A minibinder against a bacterial CarD family transcriptional regulator

Target sequence: MFQIGQMAVYPAHGVGIIESIQEREMGGSPQRFYIMRLLDNDMIIMIPTTNARNIGLRNVIDTTSVPQVYEILSLRPLRLNNQTWNRRYRDYMDKIKTGSPFRVAEVLRDLTLLKTEKELSFGERKMLDTAKNLLVRELSLVNNKKEDEIEAHLQELLGQEEVPRPS

Starting binder, 74 residues: MSEQDRAILQDLLDRLVAAQEQGNPESVESVEPGPNGNDLIFVITIVRGDRELRRRYLERNREAIAILRRALAQ

The site centred on a target strand running through M43, I44, I45 and M46. The binder's second strand paired with it through backbone hydrogen bonds. Its first helix lay over target M26 and G27, and its first strand reached target Y10, H13 and R24. All structures and binding effects here were computed, not measured, and may be mistaken. Each mutant was compared with the best design so far, called the reference. Substitutions always refer to the binder.

The first mutant, E32→R/I44→P, was far less likely to bind, by the model. Binder E32 had hydrogen-bonded to target Y10 and H13. Binder I44 had rested against target M26, F33 and M46 and paired with the backbone of that last residue. Proline lacks the amide hydrogen used in strand pairing, and arginine reversed a charge, so either could have done harm. The mutant could not be placed reliably on the target.

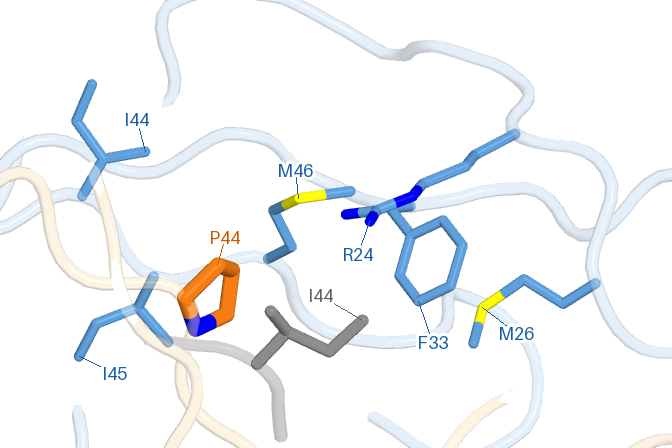
I44→P is laid onto the reference pose near target R24, M26, F33 and I44 to M46, with the old side chain gray, the new one orange and target residues blue. The close-ups each come from a single predicted structure, whose polar contacts are dashed; some don't hold up in repeat predictions, and the text doesn't count them.

I44→S/D50→N also made predicted binding far less likely. Binder D50, in a loop, had made no lasting contact, so suspicion fell on position 44. Serine can still pair through its backbone but is probably too small and polar to cover target M26, F33 and M46. No dependable complex emerged to confirm this.

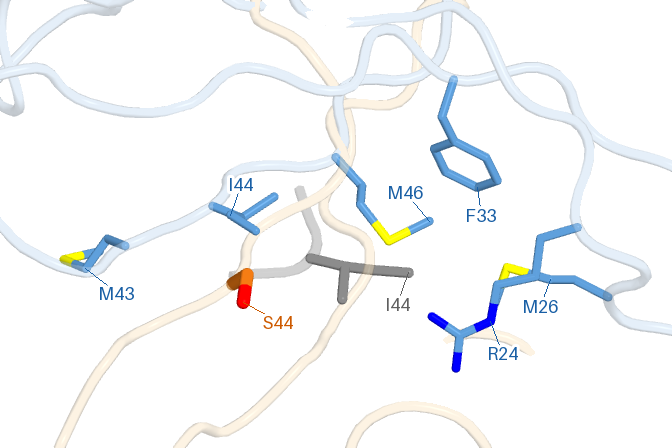
I44→S is overlaid on the reference pose, with target M26, F33 and M46 among its neighbours.

With I8→M, the model judged binding less likely. Binder I8, in the first helix, had leaned on target M26 and Q31, and the mutant's placement was uncertain. Methionine is also hydrophobic, which suggested that the compact, branched shape of isoleucine mattered.

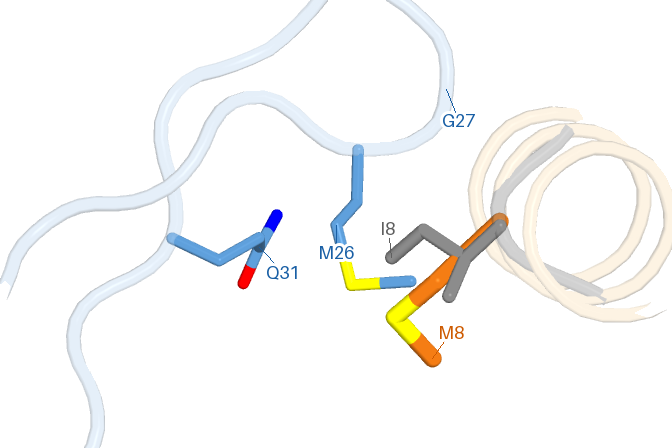
I8→M is shown beside target M26, G27 and Q31.

E29→R/I46→F lowered the modelled likelihood of binding. Binder E29 had formed a salt bridge with target R24, which arginine would tend to repel. Binder I46 had paired with the backbone of target I44 and touched target M46, where a rigid ring might fit poorly. The pose was unresolved, and the effects could not be separated.

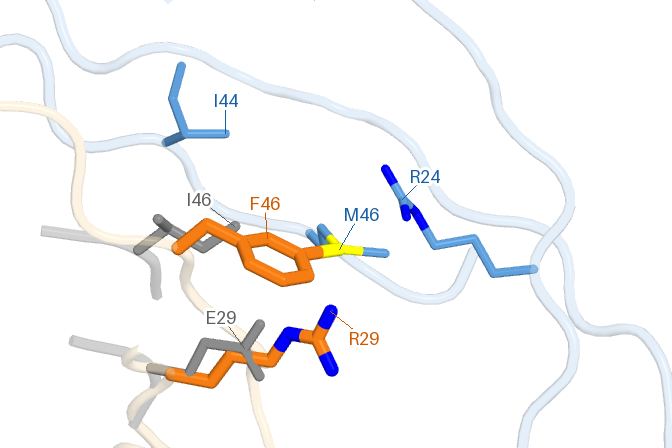
I46→F and E29→R appear with target R24, I44 and M46.

The mutant L12→A/V43→K was predicted to be less likely to bind. Alanine shortened a helix side chain that had met target M26. Lysine put a charge where binder V43 had nestled among target Y10, I45 and I55. Lost packing and the cost of burying a charge were both plausible causes, though the model settled on no clear arrangement.

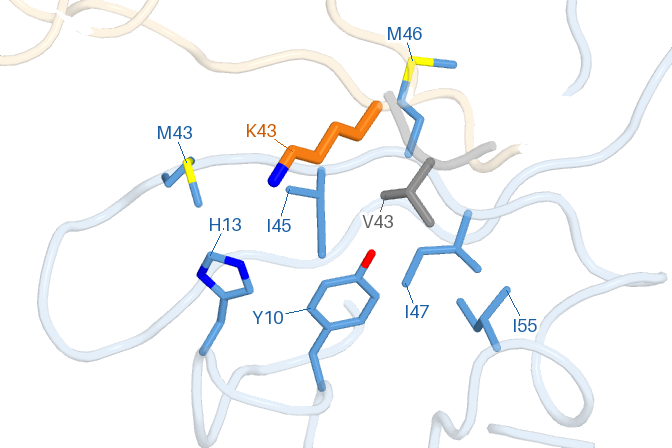
V43→K is shown among target residues including Y10, I45, I47 and I55.

D11→E left the design less likely to bind, according to the model. Binder D11 had touched target M26 and hydrogen-bonded to the backbone of target G27. Glutamate keeps the charge but is a carbon longer, so the contact may have depended on reach. The new geometry was too uncertain to tell.

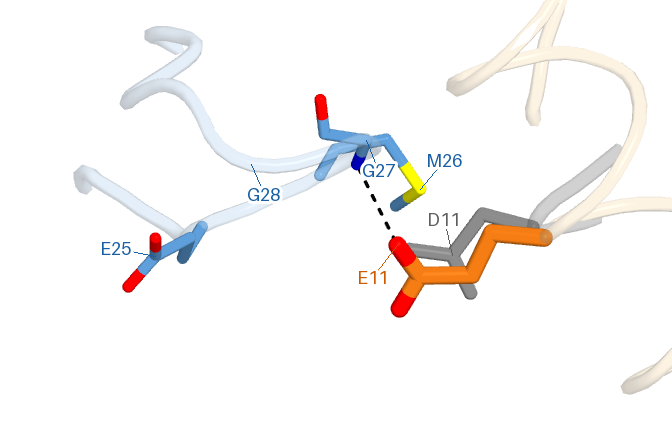
D11→E is drawn next to target E25, M26, G27 and G28.

T45→I was far more likely to bind, by the model, and became the reference. This second-strand position lay against target M43 both before and after. Isoleucine keeps threonine's strand-favoring branching while replacing its hydroxyl with hydrocarbon, which probably suited the nonpolar surface better. Elsewhere, binder N36 gained a hydrogen bond to the backbone of target N54, and binder R56 came near the similarly charged target K126.

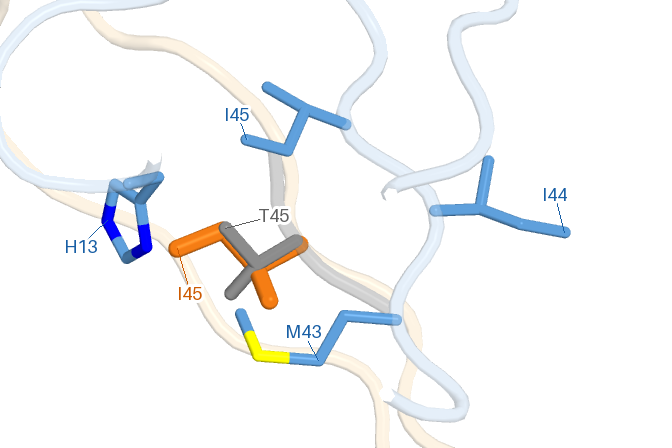
T45→I is shown with target H13, M43, I44 and I45.

Y57→F left the predicted chance of binding about the same and was not kept. Either ring, projecting from the binder's second helix, rested on target M43, so the tyrosine hydroxyl seemed to add little.

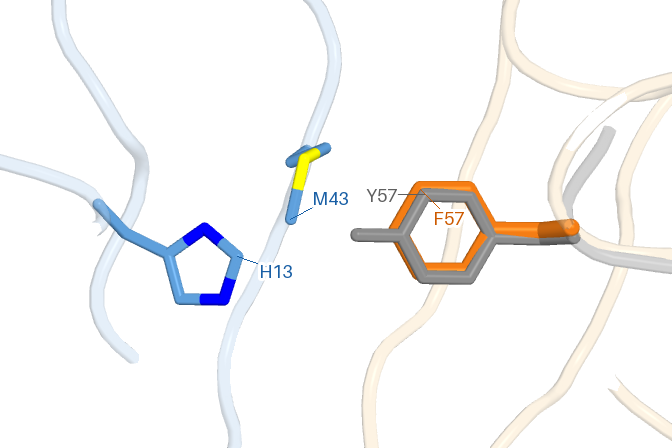
Y57→F appears beside target H13 and M43.

For L12→M/V47→K, computed binding was far less likely. Binder L12 had contacted target M26, and binder V47 had sat against target M43. A flexible methionine might have loosened the first contact, and a charged lysine might have disrupted the second. No trustworthy pose was available to distinguish them.

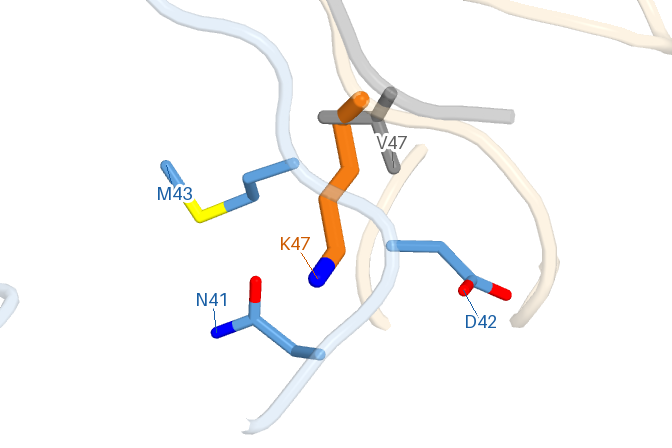
V47→K is drawn with target N41, D42 and M43.

F42→Y was less likely to bind in the model's estimate. Both the old and new rings, on the binder's second strand, only grazed target P48. The contacts did not explain the decline.

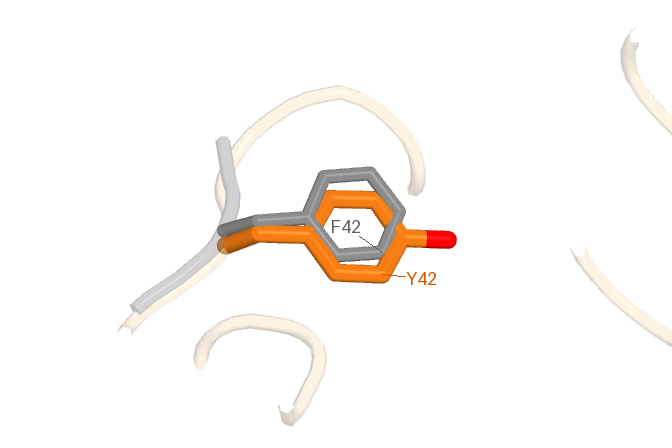
F42→Y is shown with no target residue near enough to draw.

The model rated I45→Y/V47→A far less likely to bind. Both original side chains had pressed on target M43, whereas the tyrosine merely brushed target I44 and the alanine held no stable contact. Binder E32 and N36 lost their hydrogen bonds to target H13 and N54, respectively, and binder P35 left target I55. A bulky ring combined with a shortened neighbour may have shifted how the binder sat.

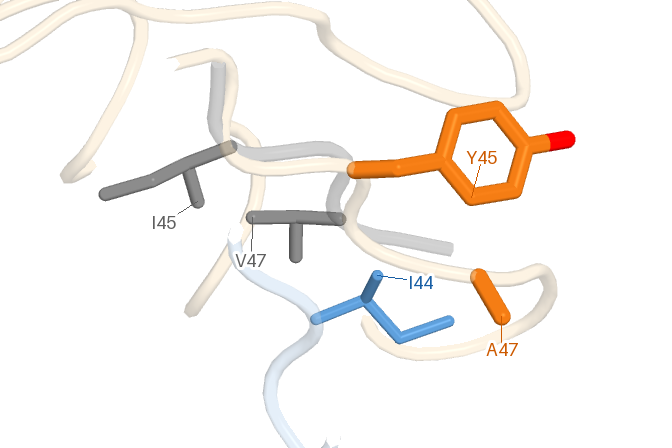
I45→Y/V47→A is shown near target I44, with the old binder laid onto the new pose.

V43→L/V47→N made binding far less likely in the prediction. Binder V43 had fitted among target Y10, I45, I47 and I55, where leucine, larger and less suited to strands, may have been crowded. Asparagine put a polar amide in place of the valine against target M43. Neither explanation could be checked, as the complex was poorly defined.

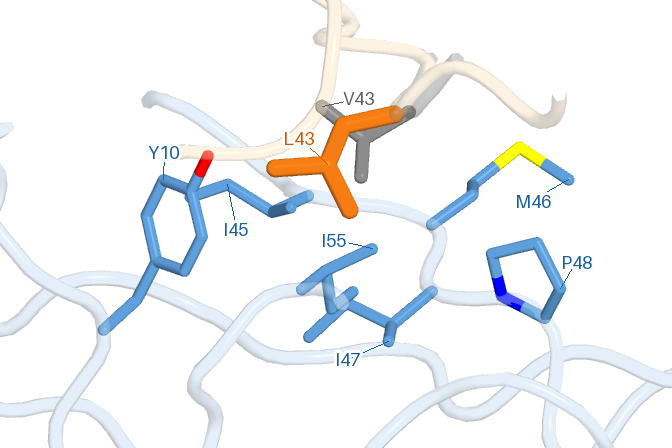
V43→L appears among target residues including Y10, I45, I47 and I55.

F42→W/L53→N was about as likely to bind as the reference, by the model, and was not carried forward. Tryptophan reached target F33 and P48, where phenylalanine had only skimmed the proline. Meanwhile, asparagine in the second helix kept little of leucine's contact with target M43, and binder I45 lost its own. A gain on one side may have offset a loss on the other.

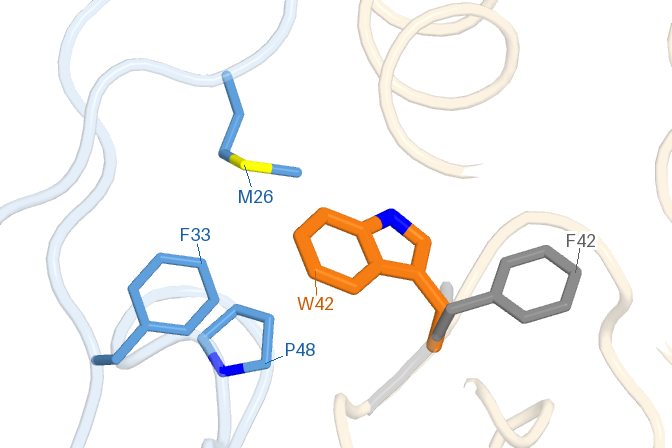
F42→W is shown with target M26, F33 and P48.

P33→F/L53→T raised the predicted likelihood of binding and joined T45→I in the reference. The new phenylalanine on the first strand lightly touched target I55, where proline had made no consistent contact, and threonine gave up leucine's contact with target M43. Binder E32, F42 and I45 gained packing against target H13, P48 and I45, respectively. Binder I45 left target M43, and binder N36 lost its hydrogen bond. The benefit may have come from this resettling, but neither substitution could be credited alone.

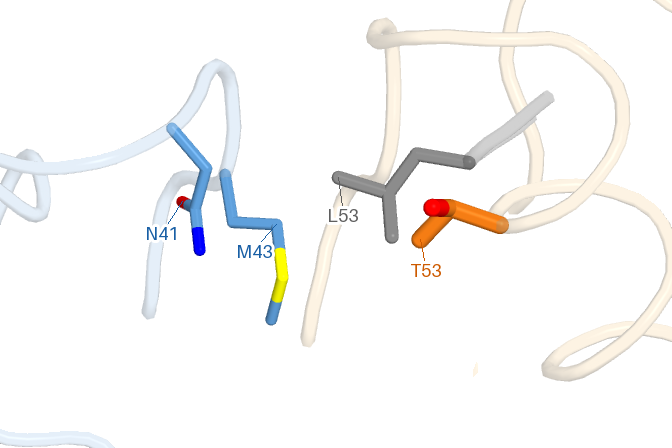
L53→T is drawn beside target N41 and M43.

With V47→P/Y57→F, the modelled chance of binding was essentially unchanged, and the reference stood. Phenylalanine kept tyrosine's contact with target M43, while proline retained only a trace of valine's. Binder R48 traded its backbone hydrogen bond with target D42 for packing, binder I45 moved from target I45 back to M43, and binder I46 gained packing on target I44. These adjustments may have accommodated a proline at the strand's end.

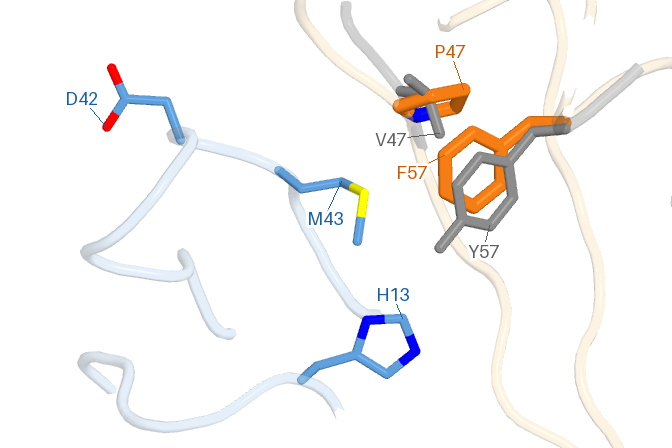
Y57→F and V47→P appear with target H13, D42 and M43.

I41→N was computed to be about equally likely to bind and was not retained. The isoleucine, in a binder loop, had lain against target N51, N54 and I55, which asparagine scarcely reached. Binder I45 also lost contact with target I45. Close packing by this loop residue therefore seemed dispensable.

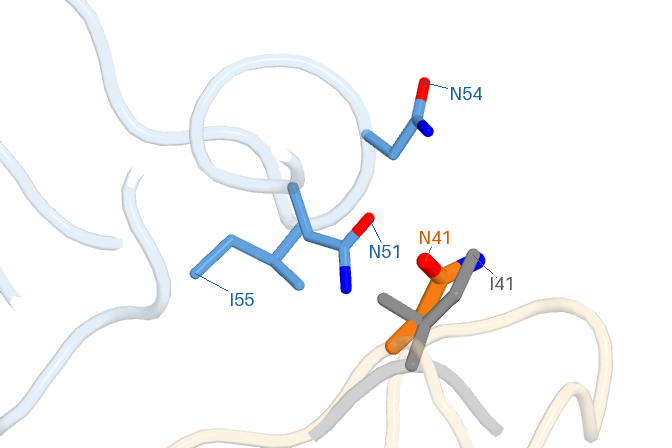
I41→N is shown near target N51, N54 and I55.

By the model, F42→M/Y57→N was far less likely to bind. It removed the binder's aromatic rings against target P48 and M43, and no credible pose remained. Since phenylalanine had been tolerated at position 57, losing the ring there was a plausible cause, though the methionine could also have contributed.

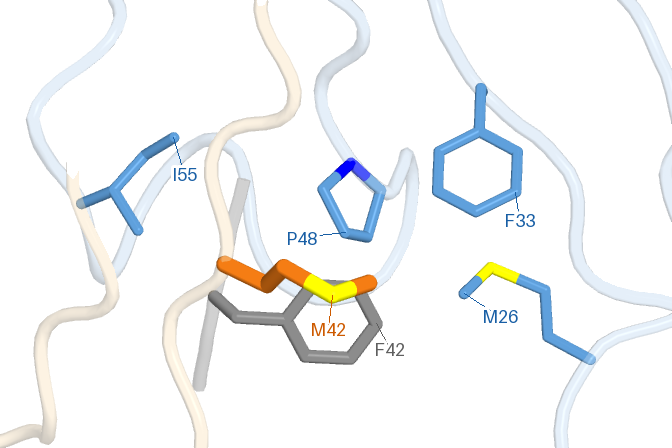
F42→M is drawn with target M26, F33, P48 and I55.

I45→V/G49→K came out far less likely to bind in the prediction. Valine trimmed the side chain that had met target I45. Lysine replaced a loop glycine just within reach of target D42, possibly hindering a backbone turn that glycine adopts easily. With the binder's position uncertain, the cause stayed open.

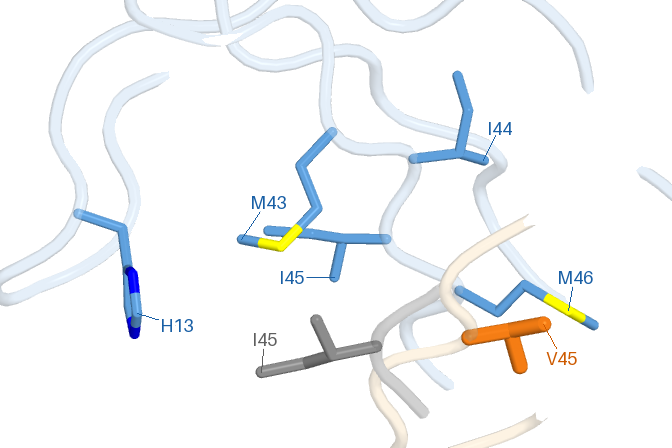
I45→V appears with target H13 and M43 to M46.

The best design carried P33→F/T45→I/L53→T and was far more likely to bind than the starting binder, by the model, with a confidently predicted interface. Its sequence was: MSEQDRAILQDLLDRLVAAQEQGNPESVESVEFGPNGNDLIFVIIIVRGDRETRRRYLERNREAIAILRRALAQ

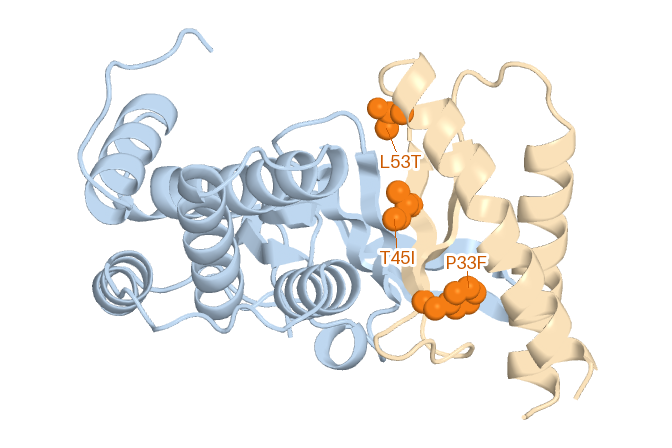
The whole complex is shown with the target pale blue, the binder pale orange and the side chains changed from the start as orange spheres.

For this target, the predictions favored a binder strand paired along target D42 to M46 and lined with branched hydrophobic side chains. Binder V43 faced target Y10, I45, I47 and I55, binder I44 and I46 covered the patch around target M46, and binder V47 met target M43. Isoleucine in place of threonine at binder position 45 was the only gain traced to a single substitution. Support for those other strand positions came from paired changes and was less certain.

Around that strand, the predictions favored keeping binder I8 and the short acid D11 near target M26 and G27, and an aromatic ring at binder position 57. Binder E29 and E32 probably helped as partners for target R24, Y10 and H13. Binder position 42 did better with phenylalanine than tyrosine, position 41 tolerated a polar residue, and binder F33 and T53 were favored together. The changes to avoid, mostly inferred from double mutants, were charged or polar replacements for the strand's hydrophobic residues, proline in its middle, and large rings at binder positions 45 and 46.